Side-chain substitutions in a minibinder against a gamma-glutamylcyclotransferase-like protein

The site on this gamma-glutamylcyclotransferase-like protein from Ptychodera flava mixes two kinds of chemistry. Aliphatic side chains lie among small polar groups and charges of both signs, so a binder has to cover greasy surface without stranding a charge away from water. All structures and outcomes here are computed, with each verdict drawn from the quality of a modelled interface rather than from measurement.

Target sequence: MSSTLFFGYSTTLLDERVFEIVPTAKFRTIAKLQNHKLVFNDAANYESPWHGATANIVPCDGEEVWGVVYETEQPNIGVLEKHLVGERGIYVAHGVMVTTPKGKMLTCTCLKLRDPLPLEGVPSPQYLSVLIAGAVQKNLPKDYIAKLKSSKHNSYDGKIGISEKILLASI

Starting binder sequence: QTIREFMKENVKEFLEEQKKNKGKISKKDIEKFMKKLLKKLEKKFIENNDDDSEEIYEEIYRLMTRLLFGFKILYGY

Here is the predicted structure of the unmutated complex.
Amino acid sequence: MSSTLFFGYSTTLLDERVFEIVPTAKFRTIAKLQNHKLVFNDAANYESPWHGATANIVPCDGEEVWGVVYETEQPNIGVLEKHLVGERGIYVAHGVMVTTPKGKMLTCTCLKLRDPLPLEGVPSPQYLSVLIAGAVQKNLPKDYIAKLKSSKHNSYDGKIGISEKILLASI
Amino acid sequence: QTIREFMKENVKEFLEEQKKNKGKISKKDIEKFMKKLLKKLEKKFIENNDDDSEEIYEEIYRLMTRLLFGFKILYGY
């Protein structure tokens, strides 16, 4: 069974989220994806259990996306794909090259939206809070954390089933 | 039964009760639950174990702090 590197920039910034999906994943390092920016998109013909837009990456010269590199077994990429938003095929595997703080380059698999709607959406506060919690947990650069905290969000204040799983995993 | 296991059981029960509220859980509901849970933990794990009460209290406090942070993530307050 072969191992692979996964680059997480979404709710997978938080160990509690990754662990509840893929218990055998191992943290390796933080890293950045250069010449991309973090956006929040809705996906065509899909209603997210996060009740808002979810994280995606798009090319953008001079911008960067910070994230976390996990080592996991190759079949677990499919498990992440299925569970990230509760439905397979919404996010799909995409190869990227990321740079560690020491300047080492790593080839990783990440997940990005297959069919993002052209206009940016807004995440729910609960979704954004998981990203911020993960960024703080991993000591990502302070200016990146501040950028996440400044993101617009909707006013959803109801139940999110995935958040309940994260809650139980936190204790 | 461990402190963590007992806490998870009580959290699951609380979440099931809140499904009846059309998906809304207020900050006030969370605070009430957390106070009730602390009392149950003290009764079950401190009042029945004289030898280790300081260490048990520290673990309860730590886990309650983590649970409160988890609720903050879930509901963004």
């Amino acid at each position: 069974m072969s191992s692979t590197l996964f680059f997480g920039y979404s709710t997978t910034l938080l160990d509690e989220r990754v662990f509840e999906i893929v218990p055998t994943a191992k943290f390796r390092t933080i890293a950045k994806l250069q010449n991309h920016k973090l956006v929040f998109n809705d996906a065509a013909n899909y209603e997210s259990p996060w009740h808002g837009a979810t994280a995606n990456i798009v090319p953008c010269d001079g911008e960067e996306v910070w994230g976390v590199v996990y080592e996991t077994e190759q079949p677990n990429i499919g498990v992440l794909e299925k569970h990230l938003v509760g439905e397979r095929g919404i996010y799909v595997a995409h190869g990227v090259m990321v740079t560690t703080p020491k300047g080492k380059m790593l080839t990783c698999t990440c997940l990005k939206l297959r069919d993002p709607l052209p206009l940016e959406g807004v995440p729910s506060p609960q979704y954004l809070s998981v990203l911020i919690a993960g960024a703080v947990q991993k000591n990502l650069p302070k200016d990146y954390i501040a950028k996440l905290k400044s993101s617009k969000h909707n006013s959803y204040d109801g139940k999110i089933g995935i958040s309940e799983k994260i809650l139980l995993a936190s204790i | 039964q461990t402190i963590r296991e007992f806490m998870k059981e009580n959290v699951k029960e609380f979440l099931e009760e809140q499904k009846k509220n059309k998906g809304k859980i207020s900050k006030k509901d969370i605070e009430k639950f957390m106070k009730k849970l602390l009392k149950k933990l003290e009764k079950k794990f401190i009042e029945n174990n004289d030898d280790d009460s300081e260490e048990i209290y520290e673990e309860i406090y730590r886990l309650m702090t983590r649970l409160l942070f988890g609720f903050k993530i879930l509901y963004g307050y």

The 77-residue binder faces the site with helices 1 and 3 and a loop. Each step is compared with the parent sequence, meaning the best design up to that point. Substitutions always refer to the binder, and residues of the target are marked as such.

The first step, R66Y/L67K/K72M in helix 3, is predicted to be severely damaging. In the parent, L67 lies against target L167 and I171, R66 only grazes target S170 and I171, and K72 has no lasting contact. The variant cannot be placed reliably on the target. A charged lysine on aliphatic surface is a plausible cause, although the three substitutions are not separated.

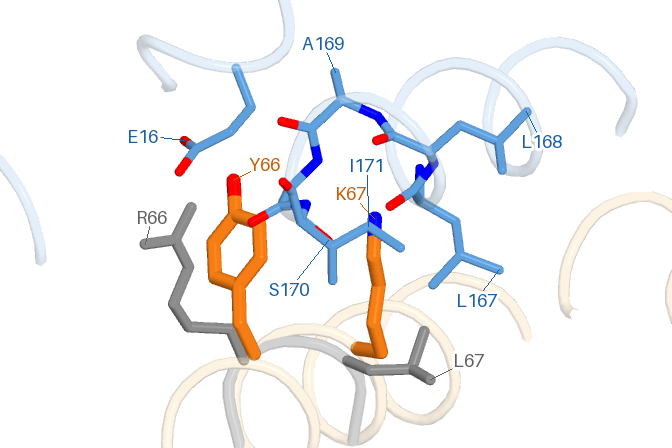
R66Y and L67K, overlaid on the parent pose near target L167, S170 and I171, with old side chains gray, new ones orange and target residues blue. These views use one predicted model apiece and draw its polar contacts as dashes; the text counts only contacts that most of the models share.

M7Q/F69H is predicted to be damaging. M7, in helix 1, rests on target I171, while F69, in helix 3, has no consistent partner at this stage. Both positions become more polar, and the modelled binding mode becomes uncertain. Weaker nonpolar cover of target I171 could contribute.

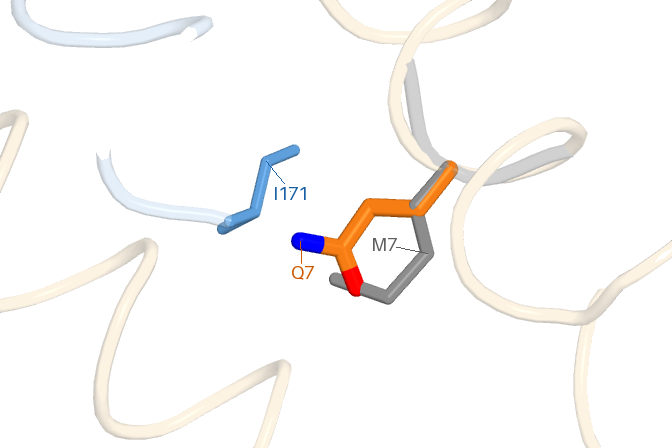
M7Q, overlaid on the parent pose beside target I171.

For K8E/F69L, the predicted effect is severely damaging, and again no dependable complex emerges. K8 in helix 1 touches target I171, presumably through its methylene chain, and glutamate offers a shorter chain with the opposite charge. This step and the previous one both remove F69, so that ring may matter more than its contacts suggest.

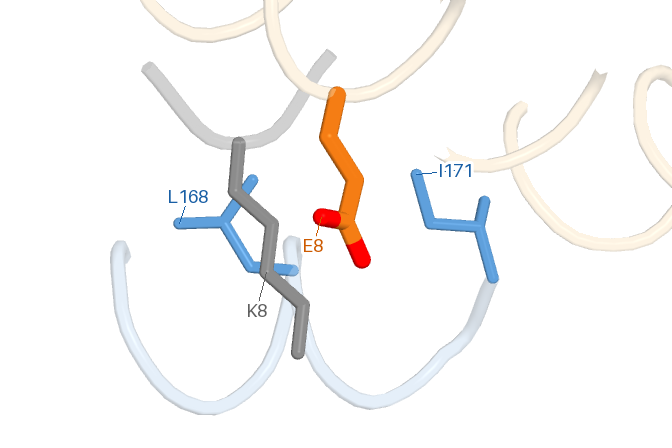
K8E with target L168 and I171.

K19D/T65S is predicted to be advantageous. K19, in helix 1, holds a positive charge close to target K159, whereas D19 lies against that lysine and forms a salt bridge with it. Exchanging repulsion for attraction probably explains the gain, even though D19 is near the acidic target E164 and binder L15 loses contact with target L167. Position 65 has no steady contact in either form. Both substitutions enter the parent sequence.

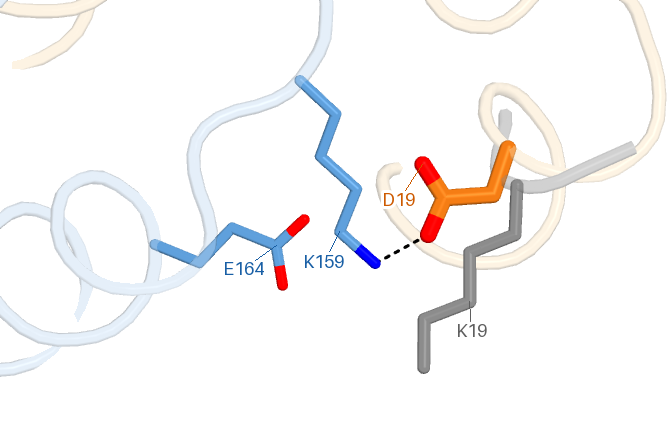
K19D with target K159 and E164.

The next step, R4M/I73V, is predicted to be damaging. M4, in helix 1, still touches target I171 but lacks the hydrogen bond that R4 donates to its backbone. V73, in helix 3, retains the contact with target A133 using a smaller side chain. Binder M7 also loses target I171, and K8 loses target L168. Either the missing hydrogen bond or the reduced bulk could be responsible.

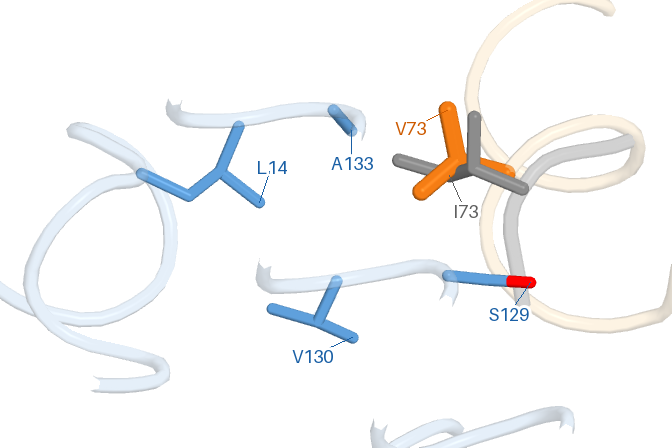
I73V with target L14, S129, V130 and A133.

D19K/R66K/L74F is also predicted to be damaging. K19 gives up the salt bridge and once more faces the like charge of target K159. K66 preserves the hydrogen bond that R66 now makes to the backbone of target S170. In helix 3, F74 keeps the leucine's contacts with target I166 and L167 but trades S163 for V130. The result fits a preference for an acid at position 19, without isolating it.

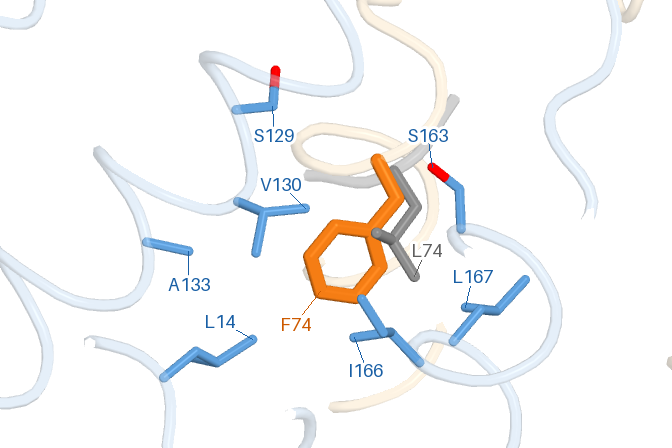
L74F with target V130, S163, I166 and L167.

The prediction for V11R/L67E is severely damaging. V11, in helix 1, contacts target L168, and L67 covers target L167 and I171. With charges at both positions, the model finds no convincing placement. Position 67 has now taken each sign of charge in a poorly performing variant, which suggests that burying any charge there is costly, though other substitutions accompany both.

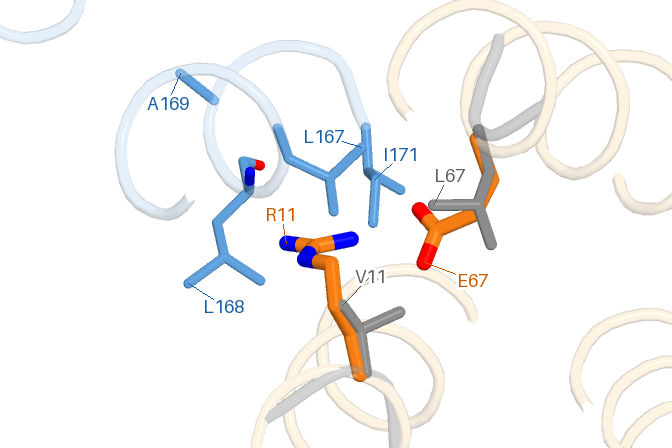
V11R and L67E, overlaid on the parent pose near target L167, L168 and I171.

L15V/K24L is predicted to be damaging. V15, in helix 1, still reaches target E164 as leucine does. In the loop, L24 stays against target D157 but cannot reproduce the salt bridge made by K24. The lost ion pair is the clearest chemical difference.

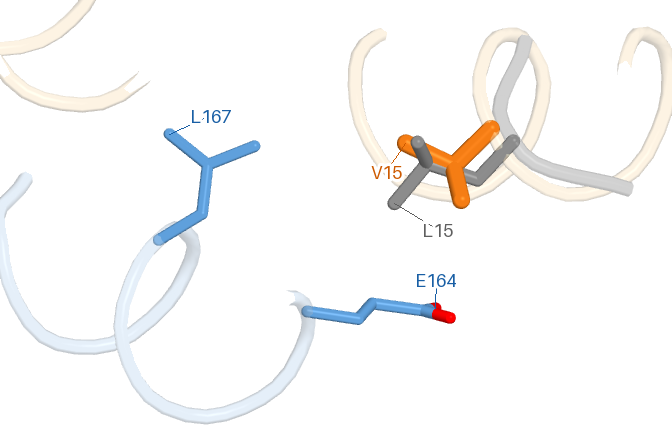
L15V with target E164 and L167.

K8L/R66L is predicted to be severely damaging, leaving the binder's position unresolved. Parent K8 lies along target L168 and I171, and R66 hydrogen-bonds to the backbone of target S170, which a leucine side chain cannot do. Added hydrophobicity is thus not automatically helpful, even beside aliphatic target residues.

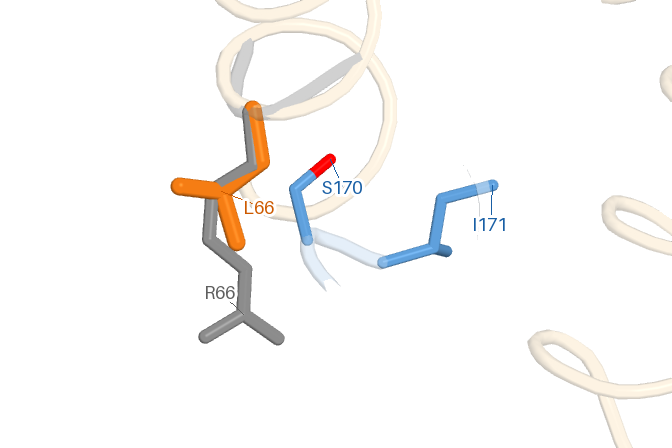
R66L, overlaid on the parent pose near target S170 and I171.

Y75A, a single substitution in helix 3, is predicted to be advantageous. The tyrosine only skims target S163, E164 and L167, and the alanine only brushes target Q126. The larger changes occur elsewhere: L15 regains target L167, I73 reaches target I166, and the R66 backbone hydrogen-bonds to target S170. Meanwhile, M7 loses target I171, and L74 loses target I166 and L167. Removing a poorly accommodated ring may let the helices settle differently. A75 is carried forward.

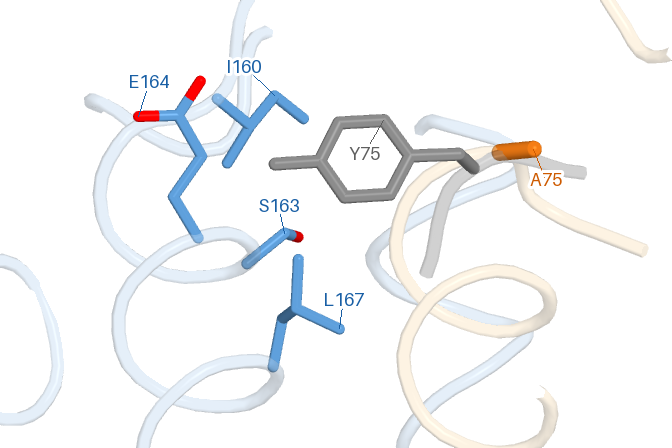
Y75A with target S163, E164 and L167.

On its own, I73V is predicted to be damaging. I73 now spans target V130, A133 and I166, whereas V73 touches only V130, and a restored contact between M7 and target I171 does not compensate. Valine is one methylene smaller, so this nonpolar patch appears to need the reach of isoleucine. The same substitution may account for part of the loss with R4M/I73V.

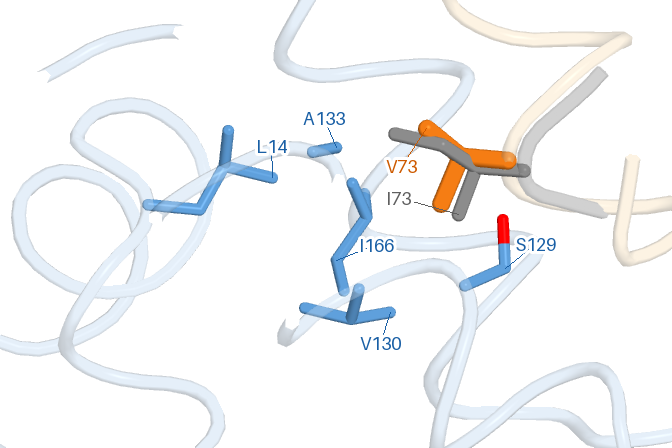
I73V with target V130, A133 and I166.

K24E is likewise predicted to be damaging. The salt bridge to target D157 gives way to two neighboring carboxylates, and binder L63 loses contact with target I171. Together with the earlier leucine variant, this isolated reversal argues for a positive charge at position 24.

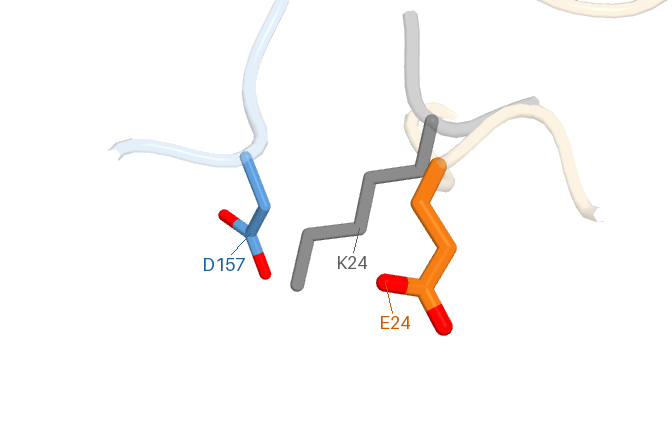
K24E with target D157.

For V11I/I73K, the outcome is predicted to be severely damaging, with no trustworthy bound arrangement. V11I enlarges a side chain that already meets target L167 and L168. I73K brings a charge to the nonpolar patch of target V130, A133 and I166. The lysine is the more drastic change, but crowding at position 11 cannot be excluded.

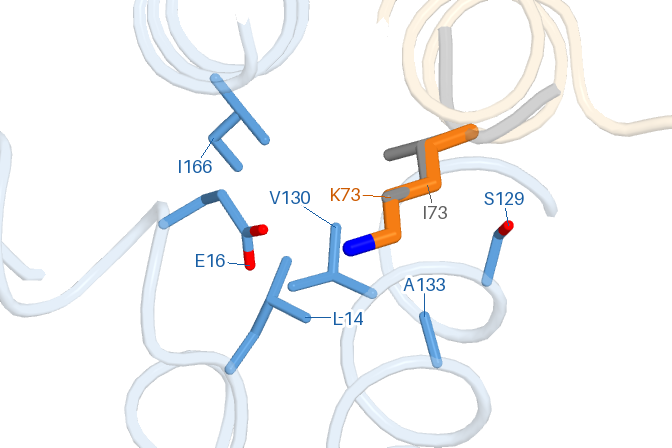
I73K, overlaid on the parent pose near target V130, A133 and I166.

L15Y/G23A is predicted to be severely damaging as well. L15 sits against target E164 and L167, while Y15 keeps E164 but exchanges L167 for K159. In the loop, G23 lightly touches target G158 and K159, and A23 has no steady contact. L63 also loses target I171, and I73 loses target I166. The larger ring may displace helix 1, or alanine may restrict a loop conformation open to glycine.

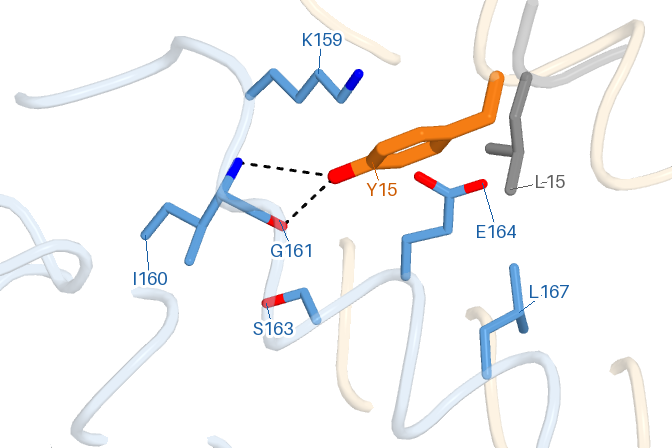
L15Y with target K159, E164 and L167.

K12Q/K28E/Y77Q is predicted to be advantageous. Q12, in helix 1, maintains the lysine's contact with target L168, and position 28, in helix 2, stays clear of the target. The terminal Y77 has a backbone hydrogen bond to target S129, which Q77 merely grazes. M7 regains target I171, but the contacts do not clearly explain the improvement. All three substitutions join the parent sequence.

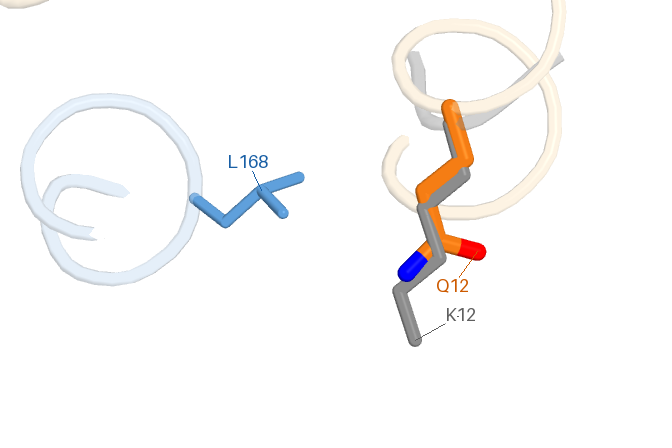
K12Q with target L168.

V11A/A75L is predicted to be advantageous too, and both substitutions are kept. V11 presses against target L167 and L168, whereas A11 makes only glancing contact with these and target I171. L15 shifts from target L167 to L168. L75 brushes target Q126, where A75 has no steady contact in this parent. A smaller residue 11 may let helix 1 seat better, though neither substitution can take sole credit. The acceptance of leucine suggests that position 75 need not be tiny.

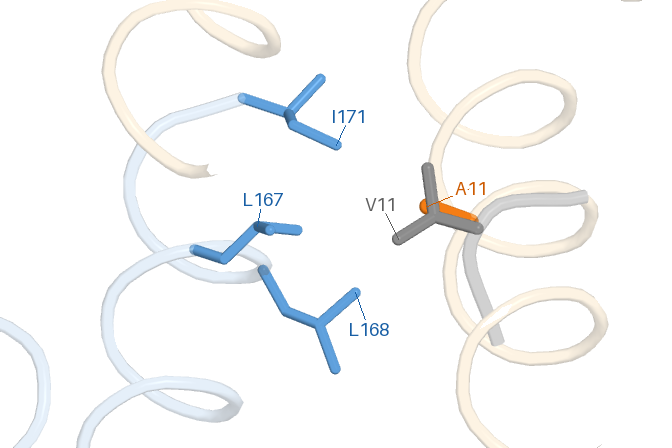
V11A with target L167, L168 and I171.

G76Q, in the C-terminal loop, is predicted to be severely damaging. Glycine lies just within reach of target P125, Q126 and S129. Glutamine makes fuller contact with target P125 and Q126, while binder L74 loses target E164. The added contact brings no benefit, perhaps because a side chain crowds this end of the binder or limits its backbone conformation.

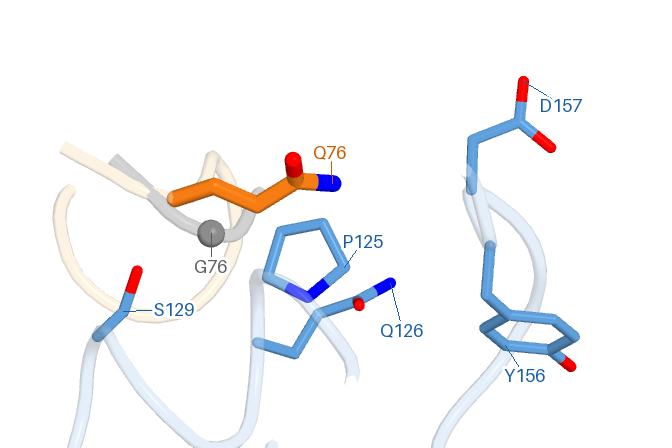
G76Q with target P125, Q126 and S129.

The best design is therefore the one obtained with V11A/A75L. It differs from the start by V11A/K12Q/K19D/K28E/T65S/Y75L/Y77Q, and its interface is predicted, with confidence, to be far better.

Final binder sequence: QTIREFMKENAQEFLEEQDKNKGKISKEDIEKFMKKLLKKLEKKFIENNDDDSEEIYEEIYRLMSRLLFGFKILLGQ

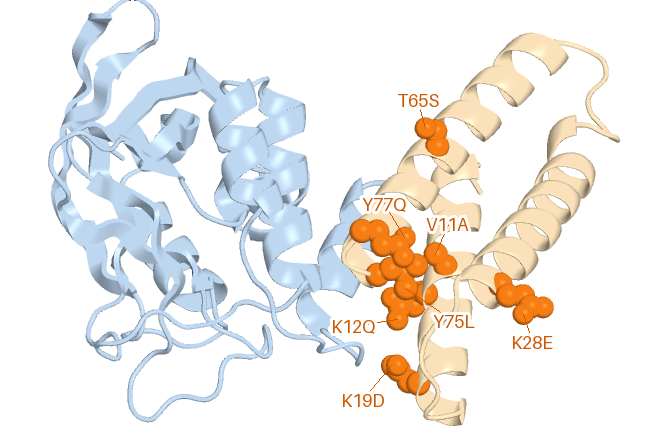
The final complex, with the target pale blue, the binder pale orange and side chains that differ from the start as orange spheres.

The predictions favor a binder that surrounds target L167, L168 and I171 with nonpolar surface, supplied here by M7, L15, L63, L67, F71, L74 and the chain of K8. They favor isoleucine at 73 beside target A133, and support retaining F69, which in the final model contacts target L14, A133 and S170. Long basic side chains appear to suit positions 4 and 66: R4 hydrogen-bonds to the backbone of target I171, and R66 to that of target S170 while also pairing with target E16. Charges are best matched locally, with an acid at 19 for target K159 and a base at 24 for target D157.

The predictions also favor glycine at 76, alanine or leucine over tyrosine at 75, and, less certainly, a small residue at 11. They most directly disfavor shortening I73, an acid at 24 and glutamine at 76. Charges at 11, 67 or 73 and tyrosine at 15 also look unfavorable, although that evidence comes only from combined substitutions.